User: The target is an SRPBCC family protein from Comamonadaceae, possibly a single domain of it: MFTVSCVEDMRCSPLAAFGYAGDYANDSAWRRGVLSMAYESGGPVAPGARTREIFRVMGLRTVILAEVTDYTPGRTAFRTVSGPVRCDGSREFCAGPLGTRFTYTLNVRDTGPFRPLEPLISFLLARQVPADLRRLKLRLEAGL

The starting binder is this nanobody: EVQLVESGGGLVQAGGSLRLSCVASGITFRYYEMAWYRQPPGNERDWVATIRPYSTYYADSVKGRFTVSRDNAKNTLYLQMNSLEPEDTATYYCWDNVGQIWGQGTLVTVSS

Predicted starting complex, target first:
């Protein structure tokens, strides 16, 4: 198991950043490899709400089901329910030097059959996550 | 303390339109998730529509007829209801998902 944590400072208010990047339905716009992301229910988000993500890695399409475990102003968290690996994570949006300090945390709990590749997976995610956050930053700052 | 006050309900004929308002007091609710629910006579509350800062969602029964919106400067949530049907008769409630707060409701009656 391992953790990837990344901080990105963005020129927008924390609640504006939370409104966009705290809504998992927007993930396909800034997380590379996400082909689609949608809530399985139409009601207001609460702990227990589920998302269905279609993710592509190395040409393979994978369905990931997750459950929201926390949803409050400026913070959301999730855990996987179904998918190739077991993860949980959080997104926190606080006041920062440019307006918002966004903290993105991903905890990889079990890589299952890929455990021998865990050091490589950790290395690749440590590069991918900052790139995704940079893309998010550019999108939010462009929509001033 | 946050309070939600709905208004704009009334009697309308089928095919008509109404706009409901929900005014929040005690706190600014911009960038929050808000929703509309309705409770038909003798039934449980049903979800109608959800608004987030950059997205909206609707129950299948109202999709294309109802539009949820907000004016953050006025702390006001709106529900525009068009092409009303007798089945839309209900008490409509505003819901603040972050504060877990209901409004008092406004009655909409659609006559055939």
């Amino acid at each position: 198991m391992f953790t990837v944590s990344c901080v990105e400072d963005m020129r927008c208010s924390p609640l504006a950043a939370f409104g966009y990047a705290g809504d998992y339905a927007n993930d396909s716009a800034w997380r590379r490899g996400v082909l689609s992301m949608a809530y399985e229910s139409g009601g207001p988000v609460a702990p227990g709400a589920r998302t269905r993500e279609i993710f592509r890695v190395m040409g393979l399409r994978t369905v990931i089901l997750a459950e929201v475990t926390d949803y409050t102003p400026g913070r959301t968290a999730f855990r996987t329910v179904s998918g190739p690996v077991r993860c949980d994570g959080s997104r926190e949006f606080c006041a920062g030097p440019l307006g918002t300090r966004f903290t993105y945390t991903l905890n990889v709990r079990d890589t299952g059959p890929f455990r021998p590749l865990e050091p490589l997976i950790s290395f690749l995610l440590a590069r991918q996550v900052p790139a995704d956050l940079r893309r998010l930053k550019l999108r939010l700052e462009a929509g001033l | 303390e946050v309070q939600l006050v709905e208004s704009g309900g009334g009697l309308v004929q089928a095919g008509g339109s109404l706009r409901l308002s929900c005014v929040a007091s005690g706190i600014t609710f911009r960038y929050y998730e808000m929703a509309w629910y309705r409770q038909p006579p003798g039934n449980e509350r049903d979800w109608v529509a959800t608004i987030r800062p950059y997205s909206t969602y609707y129950a299948d029964s109202v999709k294309g007829r109802f539009t949820v919106s907000r004016d953050n400067a006025k702390n006001t949530l709106y529900l525009q209801m068009n092409s009303l049907e007798p089945e839309d008769t209900a008490t409509y409630y505003c819901w603040d998902n972050v504060g877990q707060i209901w409004g008092q409701g406004t009655l909409v009656t659609v006559s055939s």

What does the site look like?

Expert: The target presents helical residues, including Leu15, Gly19 and Tyr20, beside Asp23 and a loop from Gly42 to Val45. Much of this surface is nonpolar or exposed backbone. Numbering runs sequentially along each chain, without an antibody scheme. All structures and binding outcomes here are computed predictions, not measurements.

User: Take the starting binder as the baseline. What about Tyr32 to Arg in CDR1, with Thr50 to Val, Pro53 to Lys and Tyr54 to Ile in CDR2?

Expert: This design is predicted to bind far worse, and has no reliable pose. In the baseline, Tyr32 rests against target Leu15, Pro53 and Tyr54 cover target Gly19, and Thr50 grazes the Gly42 loop. Putting charges on nonpolar contacts may be costly, but no mutation is isolated.

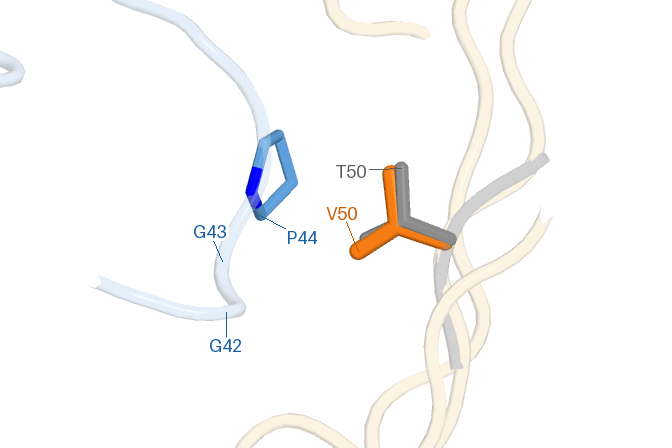
Thr50 to Val overlaid on the earlier pose near target Gly42, Gly43 and Pro44, with the old side chain gray, the new orange and the target blue. Each close-up shows one of several predicted models, with close polar atoms joined by dashes; the text follows the consensus of the predictions, so the two can differ.

User: And Tyr31 to Lys, Tyr32 to Asn, Tyr54 to His and, in CDR3, Val98 to Ile?

Expert: It ranks far lower, with no dependable placement. The tyrosines lie along the target helix from Leu15 to Tyr20, while Val98 meets target Pro73. The replacements may cover the helix poorly, though the blame cannot be divided.

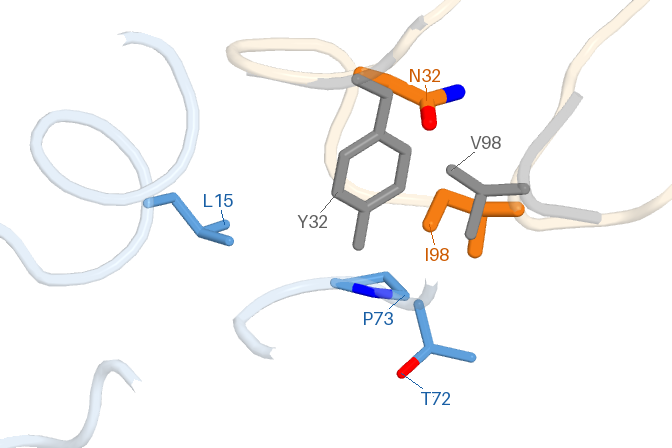
Val98 to Ile and Tyr32 to Asn overlaid on the earlier pose near target Leu15 and Pro73.

User: What about Thr50 to Arg with Tyr57 to His, both in CDR2?

Expert: The pair is predicted to weaken binding sharply. Both original residues only brush the target, around Gly42, and the variant's position is uncertain. A long arginine may not fit there, but the light contacts explain little.

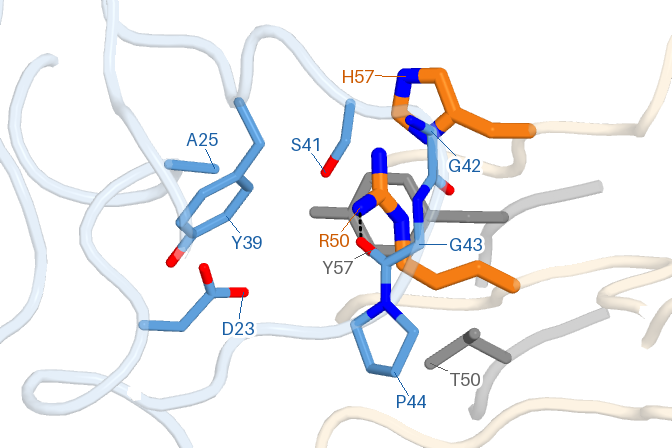
Thr50 to Arg and Tyr57 to His near target Tyr39, Gly42 and Pro44.

User: And CDR2's Arg52 to Asn alone?

Expert: It is predicted to be very harmful, leaving no trustworthy pose. Arg52 lies against target Tyr39. Asparagine is shorter and uncharged, so reach or charge probably matters here.

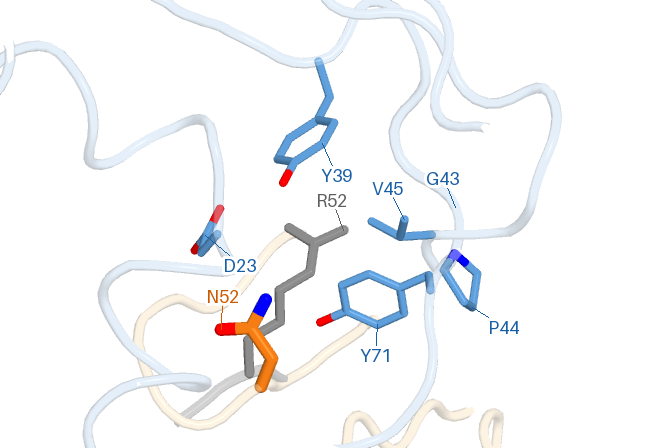
Arg52 to Asn overlaid on the earlier pose near target Asp23 and Tyr39.

User: How does Phe29 to Ile in CDR1 fare?

Expert: It is predicted to be harmless, ranking about level. Neither side chain keeps a consistent contact with the target, which fits the result. The baseline retains Phe29.

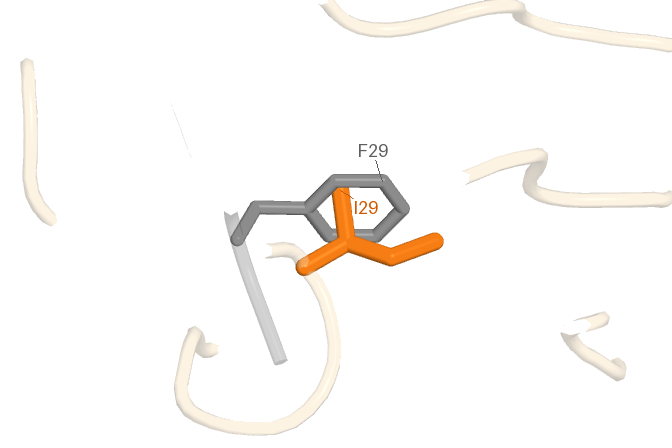
Phe29 to Ile with the old binder overlaid on the new pose and no target residue close enough to draw.

User: What about Arg30 to Lys and Tyr32 to Phe, also in CDR1?

Expert: Together they are predicted to strengthen binding, and both enter the baseline. Arg30 has no lasting contact, whereas Lys30 hydrogen bonds to the backbone of target Gly143. Phe32 keeps target Leu15 and adds Ala16 and Gly19, a nonpolar patch that may suit a ring without a hydroxyl. Either mutation could be responsible.

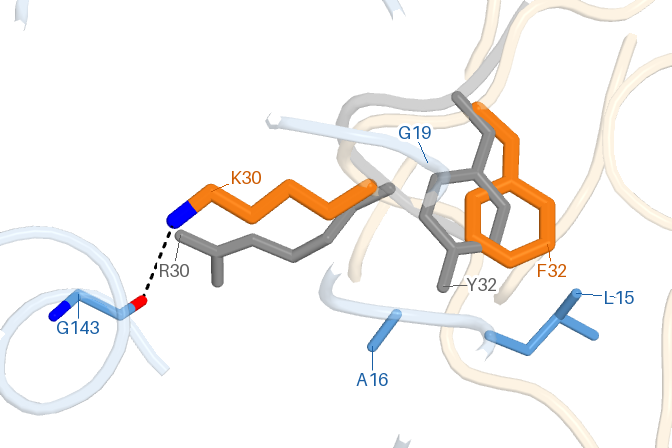
Tyr32 to Phe and Arg30 to Lys near target Leu15, Ala16, Gly19 and Gly143, with the old binder overlaid on the new pose.

User: And Tyr31 to Arg with Tyr54 to Ile?

Expert: That design ranks far lower and cannot be placed reliably. In this baseline, Tyr31 sits against target Tyr20 and Leu144, while Tyr54 only skims target Asn26. Losing the ring at that hydrophobic patch is a plausible cause, though not a separately tested one.

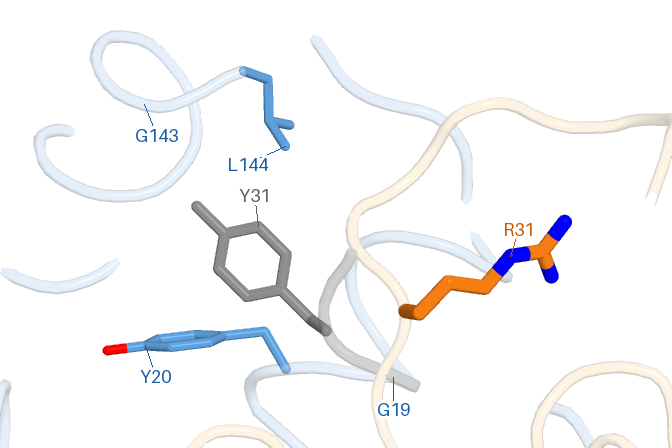
Tyr31 to Arg overlaid on the earlier pose near target Tyr20 and Leu144.

User: What does Tyr57 to Ile do?

Expert: It is predicted to improve binding greatly, and joins the baseline. Tyr57 leans on target Gly42, yet Ile57 has no persistent target contact. Binder Trp47 and Thr50 also let go of Gly42, while Tyr54 settles against target Asp23 and Ala25, hydrogen bonding to the aspartate. The benefit seems indirect: removing the ring may let CDR2 seat differently.

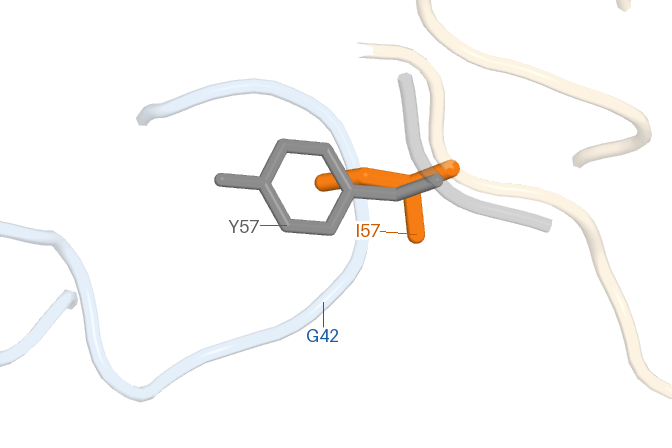
Tyr57 to Ile near target Gly42.

User: What about Glu33 to Pro in CDR1?

Expert: The design is predicted to bind much worse. Glu33 touches target Pro44 and Val45 and hydrogen bonds to the Val45 backbone, whereas Pro33 meets target Asp23 instead. Binder Tyr31 and Arg52 also lose hydrogen bonds to the target backbone. In this setting, new contacts such as Tyr31 with target Leu140 apparently do not compensate.

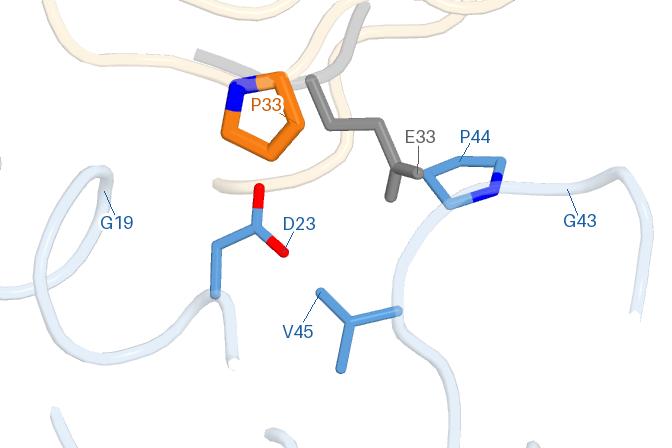
Glu33 to Pro near target Asp23, Pro44 and Val45.

User: And Tyr31 to Phe?

Expert: This is predicted to impair binding severely. Phe31 still meets target Tyr20 and Leu144, but lacks the tyrosine's hydrogen bond to the Gly143 backbone. Binder Tyr54 also loses target Asp23 and Ala25. The hydroxyl may help hold this particular arrangement.

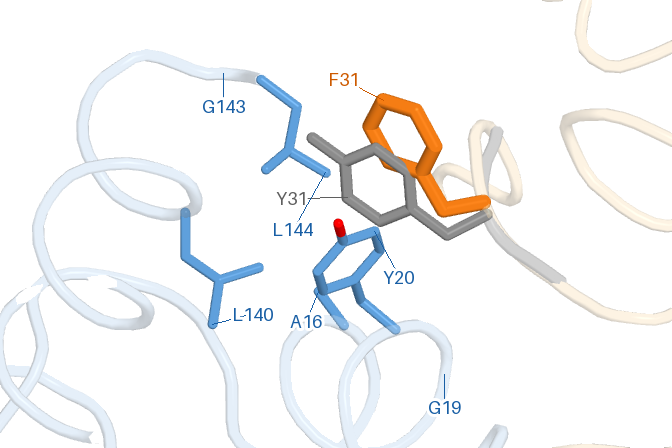
Tyr31 to Phe near target Tyr20, Gly143 and Leu144.

User: How about Lys30 to His, Glu33 to Phe, Tyr54 to His and Val98 to Met?

Expert: The combination ranks far lower, without a credible pose. Lys30, Glu33 and Tyr54 hydrogen bond to target Gly143, Val45 and Asp23 respectively, and Val98 now nestles against target Leu15, Phe18 and Gly19. Disturbing so many anchors may be too much, but none can be singled out.

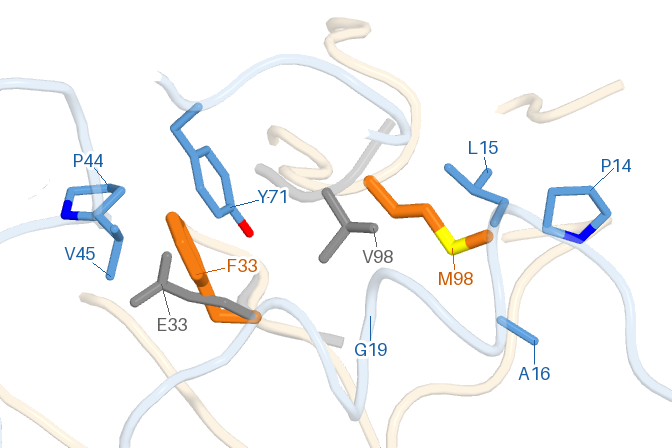
Val98 to Met and Glu33 to Phe overlaid on the earlier pose near target Leu15, Pro44 and Val45.

User: And Phe32 to Leu with Asn97 to Ser in CDR3?

Expert: These are predicted to be very harmful, and the pose becomes uncertain. Phe32 covers target Leu15 and Gly19, while Asn97 touches target Pro44 and hydrogen bonds to the Val45 backbone. Both replacements are smaller, so either might fall short of its partners.

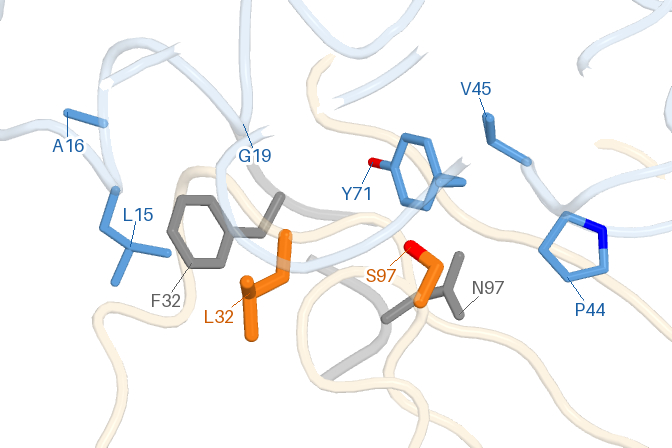
Asn97 to Ser and Phe32 to Leu near target Leu15, Gly19, Pro44 and Val45.

User: What about Tyr31 to Phe and Glu33 to Pro, plus Gly99 to Leu and Gln100 to Lys in CDR3?

Expert: This design is predicted to bind better, and all four mutations enter the baseline. Phe31 lies against target Tyr20, Gly143 and Leu144, without the hydrogen bond. Pro33 trades target Pro44 and Val45 for Asp23, and binder Arg52 gains a salt bridge to that aspartate. Leu99 adds a hydrophobic side chain against target Leu15, which Gly99 hardly reaches. Lys100 gives up the glutamine's contact with target Pro73 and just brushes Tyr71.

Phe31 and Pro33 each rank far lower alone, so their effects depend on context. Leu99 and the salt bridge may offset the lost hydrogen bonds, but no single mutation can take the credit.

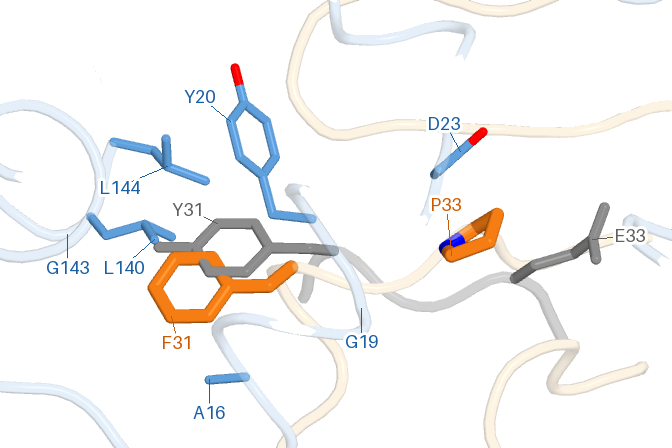
Tyr31 to Phe and Glu33 to Pro near target Tyr20, Asp23, Gly143 and Leu144.

User: How does Val98 to Leu fare?

Expert: It is predicted to weaken binding greatly, with no reliable pose. Val98 fits against target Leu15 and Phe18. Leucine is also hydrophobic but longer and differently branched, suggesting that shape matters here.

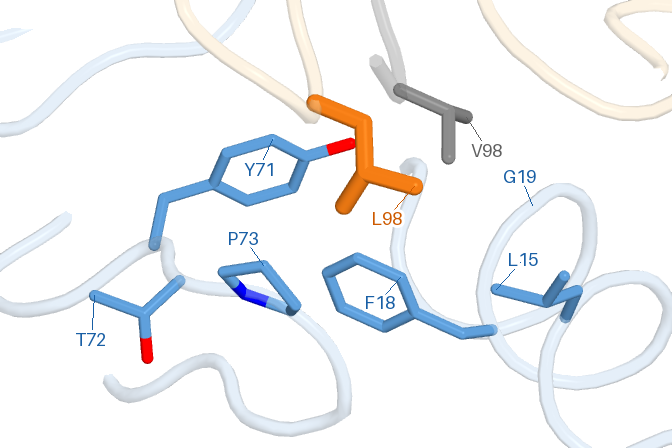
Val98 to Leu near target Leu15 and Phe18.

User: And Phe31 to Asn?

Expert: That ranks far lower, and its placement is unclear. A small polar amide probably cannot replace the ring's broad contact with target Tyr20, Gly143 and Leu144.

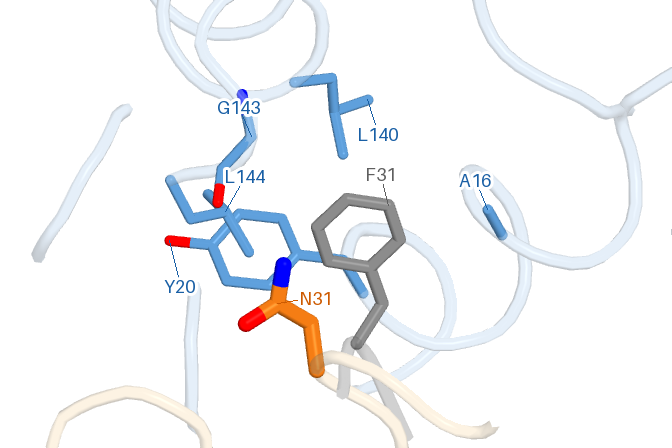
Phe31 to Asn overlaid on the earlier pose near target Tyr20, Gly143 and Leu144.

User: What about Phe32 to Leu with Arg52 to Tyr?

Expert: The pair is predicted to impair binding markedly, and the pose shifts. Leu32 keeps target Leu15 but loses Gly19. Tyr52 still touches target Asp23 and Tyr39 and gains a hydrogen bond to the Val45 backbone, but cannot form the salt bridge. Binder Lys30 and Phe31 also lose target Gly143. The new bond seems a poor trade, though either mutation could drive the decline.

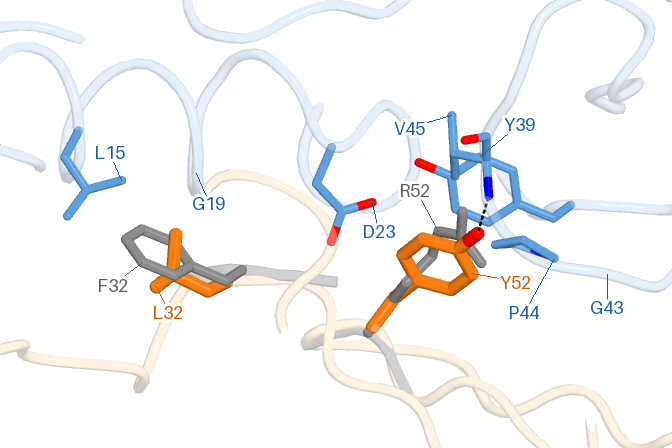
Arg52 to Tyr and Phe32 to Leu near target Leu15, Asp23, Tyr39 and Val45, with the old binder overlaid on the new pose.

User: And Phe32 to Tyr, Arg52 to Leu, Tyr54 to Asn and Lys100 to His?

Expert: This design is predicted to bind far worse, with no convincing placement. Leu52 cannot pair with target Asp23 as arginine does, and Tyr32 returns a hydroxyl to the patch at target Leu15 and Gly19. Tyr54 and Lys100 only graze the target in this baseline, so the first two mutations are likelier, though unproven, causes.

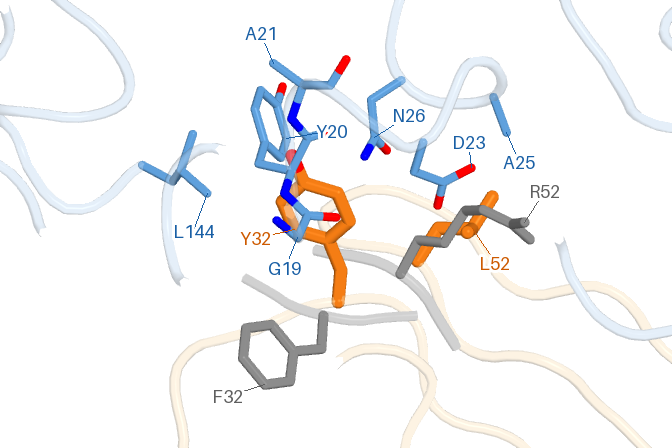
Arg52 to Leu and Phe32 to Tyr overlaid on the earlier pose near target Gly19, Asp23 and Ala25.

User: Which design ranks highest overall?

Expert: The one carrying Lys30, Phe31, Phe32, Pro33, Ile57, Leu99 and Lys100. It is predicted to bind far better than the start, with a confidently modelled interface.

Its sequence is: EVQLVESGGGLVQAGGSLRLSCVASGITFKFFPMAWYRQPPGNERDWVATIRPYSTIYADSVKGRFTVSRDNAKNTLYLQMNSLEPEDTATYYCWDNVLKIWGQGTLVTVSS

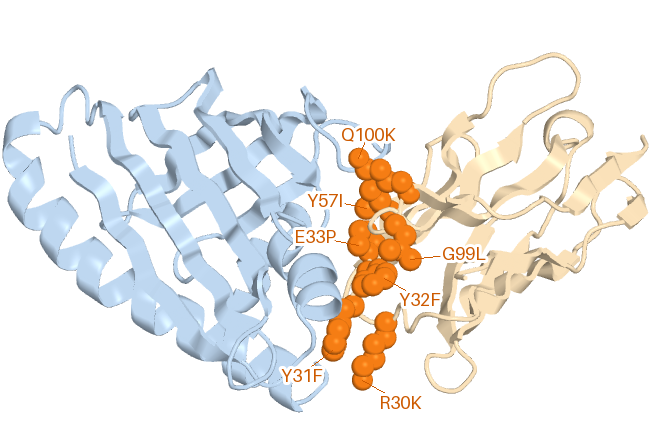
The whole final complex, with the target pale blue, the binder pale orange and side chains that differ from the start as orange spheres.

User: What does this target want from a binder?

Expert: The predictions favor nonpolar cover along the target helix: an aromatic ring at binder position 31 against Tyr20 and Leu144, Phe32 over Leu15 and Gly19, Pro53 against Tyr20, a compact Val98 against Leu15 and Phe18, and Leu99 beside Leu15.

Around these, they favor a long, positive Arg52 pairing with target Asp23, and hydrogen bonds to the target backbone from Lys30 to Gly143, framework Trp47 to Gly42 and Asn97 to Val45. At position 57, isoleucine is preferred to tyrosine even without a lasting contact.

They argue against a small polar residue at 31, lengthening Val98 or replacing Arg52, and, less certainly, against losing the ring at 32. Phe31 and Pro33 are favored only in combination, alongside Leu99 and Lys100, so avoid introducing either on its own.